# Editing an antibody against holo-[acyl-carrier-protein] synthase

The target was holo-[acyl-carrier-protein] synthase from Gammaproteobacteria: MIYGTGVDLTTISRIRRAHERFGERFARRFLHAEEWLQYTRHNRPERFLAKRFAVKEAAVKALGTGERQGVLLSDFYVIHDALGRPELHADGEAACLCRRHGIDALHVSLSDEGDTVAAFVILECR

The starting antibody Fv had these heavy (HC) and light (LC) chains, each numbered sequentially: VH: QVQLQESGPGLVKPSETLSLTCTVSGFSISADFVHWVRQAPGKGLEWLGVIFSKIFQEYNTPFTSRLTISVDTSKNQFSLKLSSVTAADTAVYYCARFDDEYFSHWGQGTLVTVSS VL: EIVLTQSPDFQSVTPKEKVTITCRASQSVDKKLHWYQQKPDQSPKLLIKHASTLVSGIPSRFSGSGSGTDFTLTINSLEAEDAATYYCQQSEGASITFGQGTKLEIK

A model of the two together, with the target as the first chain:
Amino acid sequence: MIYGTGVDLTTISRIRRAHERFGERFARRFLHAEEWLQYTRHNRPERFLAKRFAVKEAAVKALGTGERQGVLLSDFYVIHDALGRPELHADGEAACLCRRHGIDALHVSLSDEGDTVAAFVILECR
Amino acid sequence: QVQLQESGPGLVKPSETLSLTCTVSGFSISADFVHWVRQAPGKGLEWLGVIFSKIFQEYNTPFTSRLTISVDTSKNQFSLKLSSVTAADTAVYYCARFDDEYFSHWGQGTLVTVSS
Amino acid sequence: EIVLTQSPDFQSVTPKEKVTITCRASQSVDKKLHWYQQKPDQSPKLLIKHASTLVSGIPSRFSGSGSGTDFTLTINSLEAEDAATYYCQQSEGASITFGQGTKLEIK
């Protein structure tokens, strides 16, 4: 059963300018610790950050809780499997809400074209 | 049409908190930058700070201890709170959309007077 | 913080004359310098972006030039409706700053 869905569109150039202006302080506001090394080593940090931001916004929308103090964008993180596919994971309060609502699968898809990143998230429950 | 409109009390007493709301239409605030700028009577423009979604705020250095900028996405609103005000905080307050590197859209501004 | 100093602070001008307003930055802002016009009791209005790019809908008598630390706004044939205060703004720094303003009055 689908618990919820979320979609987000993010402008890479807006993320790039925020990152250029505010540096790592901007990235620390939404990156999870599992993502930090990837970020610091990435050749195209603005594209990396835009993709992570879009996924996390889509994930929060899919939860449907609104922008509450307890759930942070940094509660979510993305890793890649052996085939290079993105896997969405939750930690902290986001994970607590997932357990509370019986959410047992998180699905993510990403696409980018020109200056736009699109992220789509599906949350499933039994 | 992109529109921004400030609202809030026009008179605030010294030492109290100035509280303003910017209502936005014509764009999604989830991935946009909104800034607050003020102008004392007969004086120039002074940047106060910026908010990006709910995740990032930066404040001009003189205001870091007194200023809070926040967002309510359910109402398409941005808020400004400035604590411990004095007569020096009397100004017209603007909210503005930041496009690339410049302010593309401004609210009409609201005068806040700090007086006993 | 990047300080912007405009010159002059005030100028009384005759219609049809050429007017030049300068903005000097305390450190390089490259071309990240923008110009606004503000009439009494109105919000600022963007005129020039990125030092020299005229905004759509702004009369061609307005032009901008410069790079680095020294910038100029020019009004080639002043009209009565150009009586206003003009501000430069930089976006190079993390903090946004404005010049102190230049007030133009007719006559």

All the structures and binding effects you will hear about were computed by a prediction model, and none was measured at the bench.

## The first two heavy-chain loops and the target's helices

The first variant was HC F56G, in CDR-H2, where the phenylalanine had rested against target F22, R25, F26 and R29. It scored far below the starting design, and the antibody could no longer be placed reliably. Glycine has no side chain, so it probably left that patch uncovered and loosened the loop.

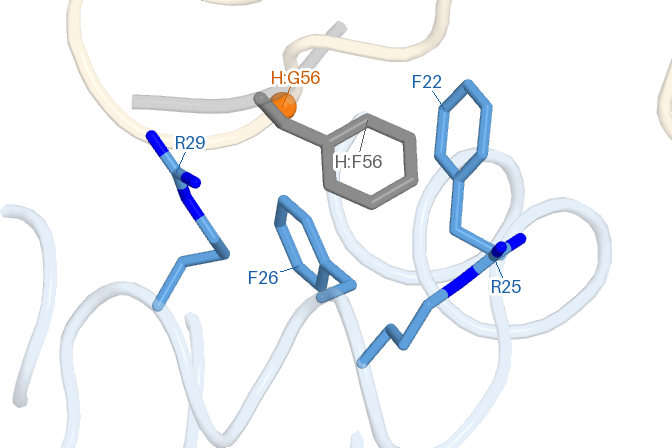
HC F56G beside target F22, R25, F26 and R29, with the old side chain gray, the new one orange and target residues blue. In every panel, a dashed line is a polar contact in that particular model; some don't hold up in repeat predictions, and the text doesn't count them.

HC F56I replaced the same ring, against the same four residues, with a branched aliphatic side chain. This variant scored above the start and became the best design so far. Isoleucine kept all four partners, while HC I55 gained target F26 and HC F52 traded target F53 for A18. A more compact hydrophobic residue may have let the loop settle better.

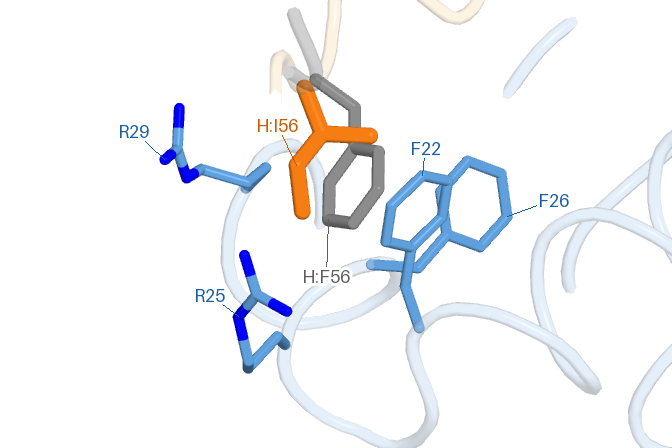
HC F56I with target F22, R25, F26 and R29.

Next came HC A31N, F33L and Q57E together. In CDR-H1, A31 had only grazed target R14, while F33 lay against target R17, A18, R21 and F22. In CDR-H2, Q57 had brushed target R25 and R29. The combination scored above the best design so far, and all three edits were carried forward.

HC N31 hydrogen-bonded to the backbone of target L9 and T11 and touched T10. HC L33 kept the ring's partners except R21, HC E57 stayed peripheral, and HC D99 gained a salt bridge to target R14. An amide suits exposed strand backbone, but we cannot credit any one edit from this variant.

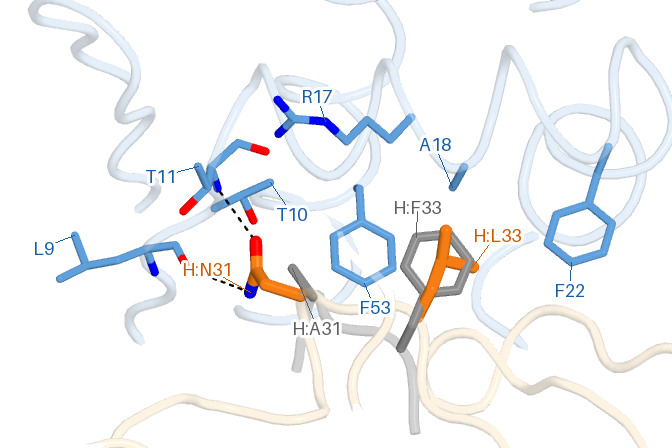
HC F33L and A31N with target L9, T10, T11, R17, A18, F22 and F53.

HC E58W put a large indole where a CDR-H2 glutamate had leaned on target F22. The result scored far below the best design so far, with no dependable binding arrangement. Tryptophan may have been too bulky for this spot.

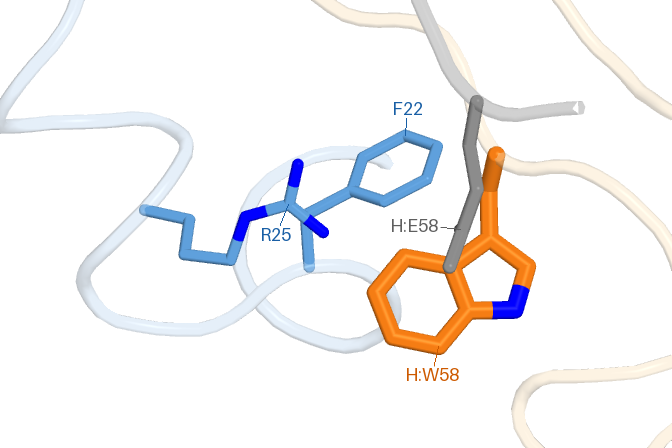
HC E58W with target F22 and R25.

## Around target R14 and the neighbouring strand

HC D32E lengthened a CDR-H1 acid that lay against target R14 and formed a salt bridge with it. It scored about level with the best design so far, so aspartate stayed. Glutamate preserved both interactions, although HC N31 lost its contact with target T10. Charge seemed to matter more here than exact length.

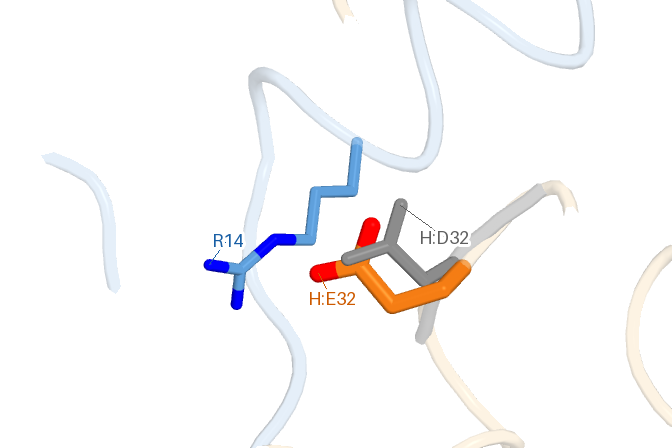
HC D32E with target R14.

The following variant combined HC N31D, HC D32N and LC D30S. HC N31 had held the target strand from L9 to T11, HC D32 had paired with target R14, and LC D30, in CDR-L1, had no consistent partner. Together they scored far below the best design so far.

HC D31 lost the strand hydrogen bonds, HC N32 touched R14 without a salt bridge, and LC S30 remained out of steady contact. Losing those polar links was a plausible cause, though their separate costs were unclear.

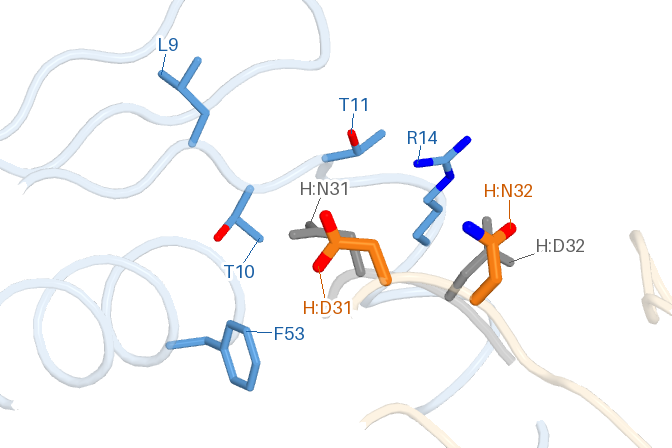
HC N31D and D32N with target L9, T10, T11, R14 and F53.

## Across the heavy-chain face

HC D32N then appeared alongside HC F52I and I55R. While D32 had bridged to target R14, F52 had nestled among target I15, A18, F26 and F53. I55 had contacted target F26, R29, F30, F53 and L73, with a backbone hydrogen bond to R29. This variant scored far below the best design so far and gave no trustworthy complex. Removing an acid, shrinking a ring and putting a positive charge into a hydrophobic patch beside R29 could each have contributed.

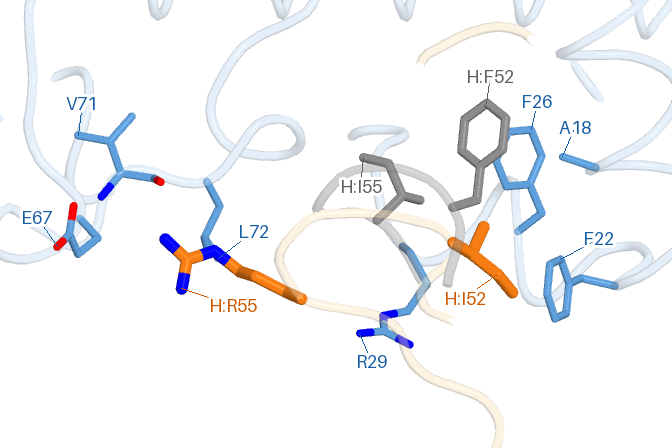
HC I55R and F52I, laid onto the earlier design's pose, with target A18, F22, F26, R29, E67, V71 and L72.

HC N31R, I56V and D100A changed one residue in each heavy-chain loop. N31 had bonded to the target strand, I56 had covered target F22, R25, F26 and R29, and D100 had touched target R17. Against the best design so far, the trio scored far below.

Yet HC R31 formed a salt bridge with target D8 and kept a hydrogen bond to L9, and HC V56 and A100 retained their partners. R31 did lose the bond to T11 and approach the positive target K61, which may have hurt, but the contacts did not fully explain so large a drop.

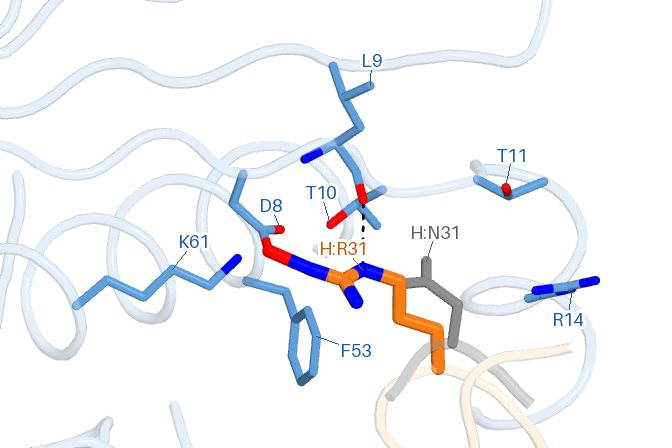
HC N31R with target D8, L9, T10, T11, R14, F53 and K61.

Another variant joined HC D32G, V50I and D99N. D32 had paired with target R14, V50 in CDR-H2 had touched target F22, and D99 in CDR-H3 had formed salt bridges with target R14 and R17. It scored far below the best design so far, and its position on the target was uncertain. Stripping two acids from an arginine-rich helix was a likely cost, although crowding by the larger isoleucine was also possible.

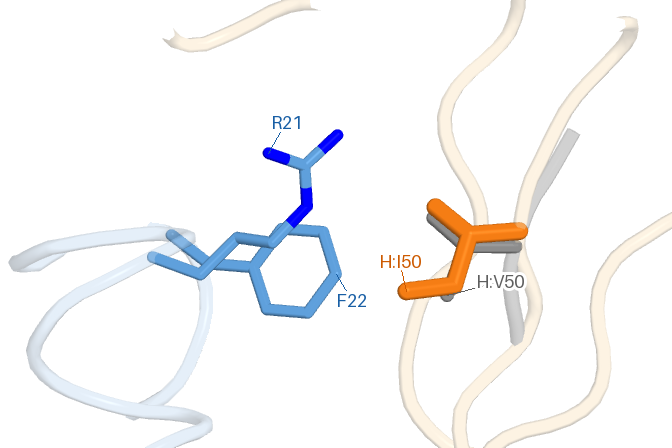
HC V50I with target R21 and F22.

HC N31A and I56F restored two starting residues, accompanied by HC F103L in CDR-H3. N31 had gripped the target strand, I56 had spanned the target patch from F22 to R29, and F103 had made no lasting contact. This set scored below the best design so far.

Alanine could not keep the strand bonds, HC F56 missed R29, and HC L33 came away from target R17, A18 and F22. That fitted the earlier gains, though F103L might also have altered the support for its loop.

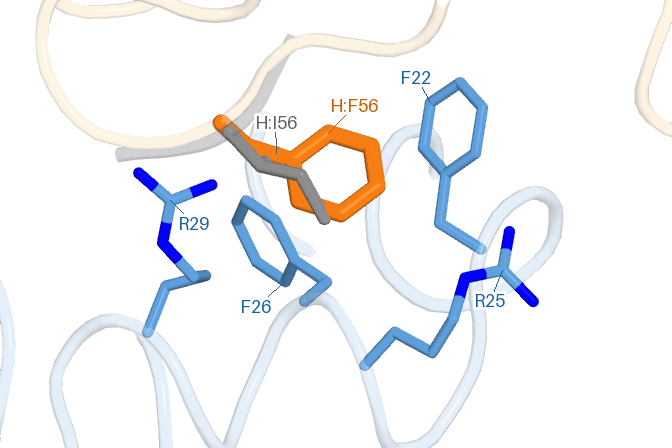
HC I56F with target F22, R25, F26 and R29.

## The arginines along the target's helices

HC F98D put an acid into CDR-H3 in place of a ring that had merely skimmed target R14. The edit scored above the best design so far and was kept. D98 lay against target R17, formed a salt bridge with it and made a backbone hydrogen bond to R14.

Nearby, HC D99 exchanged its salt bridge to R14 for a backbone hydrogen bond, and HC E58 gained a salt bridge to target R21. Matching the arginines apparently outweighed some lost packing and the approach of HC D100 to the like-charged target E20.

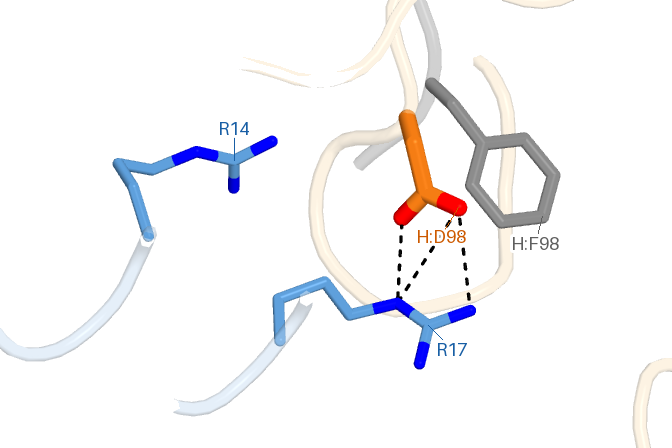
HC F98D with target R14 and R17.

With that in place, HC L33F brought back the original ring where leucine touched target R17 and F22. The reversal scored below the best design so far. Phenylalanine contacted R17 and A18 instead, HC V50 also lost F22, and HC D98 lost its hydrogen bond to target R14. The larger ring probably nudged its neighbours out of position.

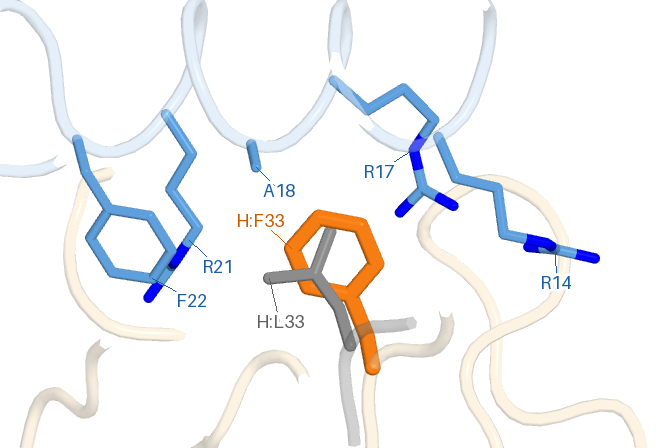
HC L33F with target R14, R17, A18, R21 and F22.

HC D32G, this time alone, removed the side chain paired with target R14. It scored below the best design so far. Glycine found no stable partner, and HC D99 lost its hydrogen bond to R14 as well. Taken with the tolerated glutamate, this suggested that an acid at HC 32 helped hold R14 in place.

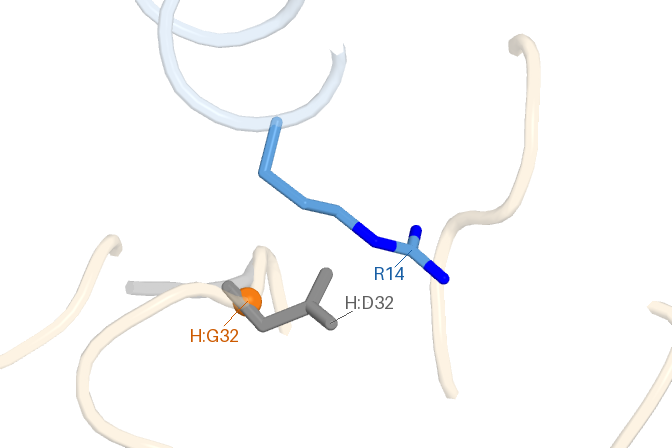
HC D32G with target R14.

HC E58T shortened and neutralized a residue that by now formed salt bridges with target R21 and R25. The variant scored roughly even with the best design so far and was not adopted. Threonine touched target F22 and hydrogen-bonded to R25, while LC S91 and G93 gained backbone hydrogen bonds to R21. These may have compensated, which would point to bulk, more than lost charge, as tryptophan's earlier problem.

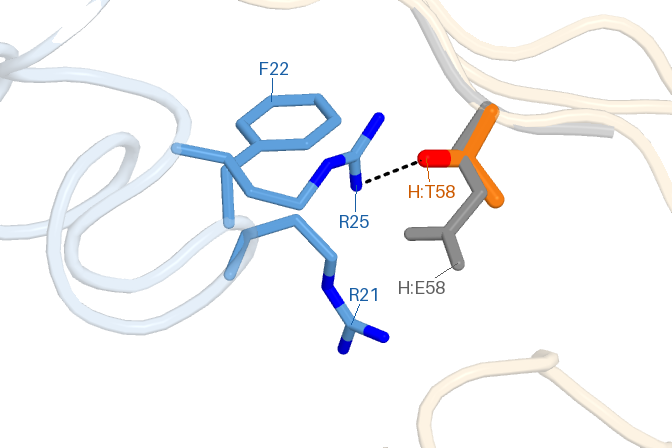
HC E58T with target R21, F22 and R25.

## The hydrophobic patch and its edges

HC I55E introduced a charge where isoleucine sat against target F26, R29 and F53. It scored far below the best design so far. Glutamate kept the backbone hydrogen bond to R29 and touched target F53 and L73, but it lost F26 and came close to target E57. Partly burying one acid near another was probably costly, even on a target so rich in arginine.

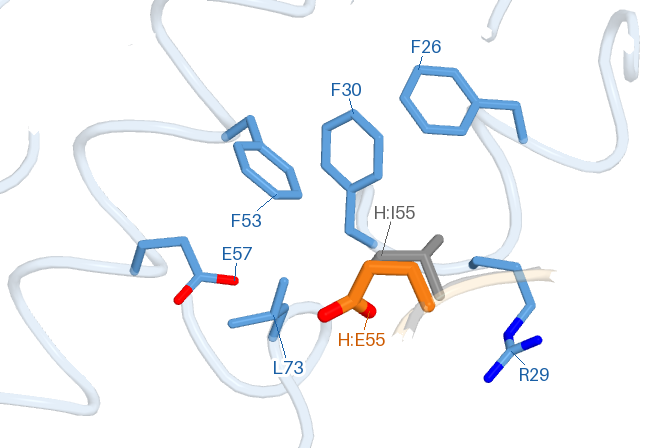
HC I55E with target F26, R29, F30, F53, E57 and L73.

HC N31D was then made alone, at a stage when the asparagine only brushed target L9, T10, T11, R14 and F53. It scored about the same as the best design so far, and asparagine stayed. Aspartate hydrogen-bonded to the backbone of T11, so either small polar residue seemed acceptable. This cast suspicion on HC D32N in the earlier variant containing both, although the surrounding design had since changed.

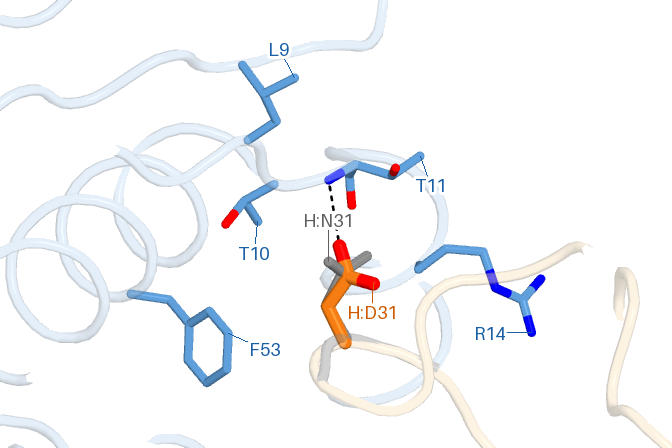
HC N31D with target L9, T10, T11, R14 and F53.

HC E57L placed a hydrophobic side chain where glutamate had hovered at the edge of target F22, R25 and R29. This one scored far below the best design so far. Leucine settled against target F22 and F26, but HC I55 lost F26 and its hydrogen bond to R29, and HC L33 lost target R17. The leucine may have competed for the patch and dragged the loop out of its favored position.

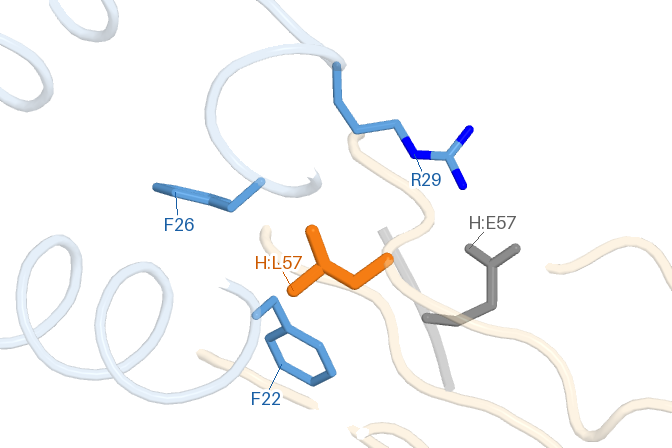
HC E57L with target F22, F26 and R29.

## The whole interface

The best design overall was the one completed by HC F98D, which also carried HC A31N, F33L, F56I and Q57E with an unchanged LC. It scored far above the start, and its interface was predicted with confidence.

Its sequences were: VH: QVQLQESGPGLVKPSETLSLTCTVSGFSISNDLVHWVRQAPGKGLEWLGVIFSKIIEEYNTPFTSRLTISVDTSKNQFSLKLSSVTAADTAVYYCARDDDEYFSHWGQGTLVTVSS VL: EIVLTQSPDFQSVTPKEKVTITCRASQSVDKKLHWYQQKPDQSPKLLIKHASTLVSGIPSRFSGSGSGTDFTLTINSLEAEDAATYYCQQSEGASITFGQGTKLEIK

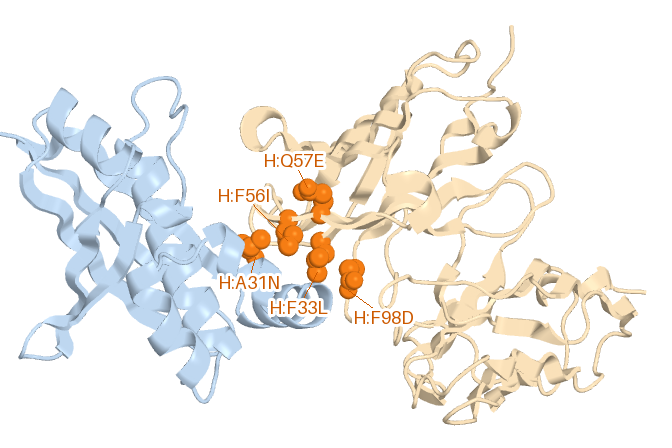
The whole final complex, with the target pale blue, the binder pale orange and side chains that differ from the start as orange spheres.

So what did this target want from a binder? The predictions favored hydrophobic side chains at HC 52, 55 and 56, covering target F22, F26 and F53. Isoleucine was preferred to phenylalanine at HC 56, as was leucine at HC 33. Beside that patch, they favored acids at HC 32 and 98, facing target R14 and R17. There was some freedom at the edges, with asparagine or aspartate at HC 31 and glutamate or threonine at HC 58.

For predicted binding, the things to avoid were glycine at HC 32 or 56, an acid at HC 55, tryptophan's bulk at HC 58, and a hydrophobic leucine in place of the polar residue at HC 57.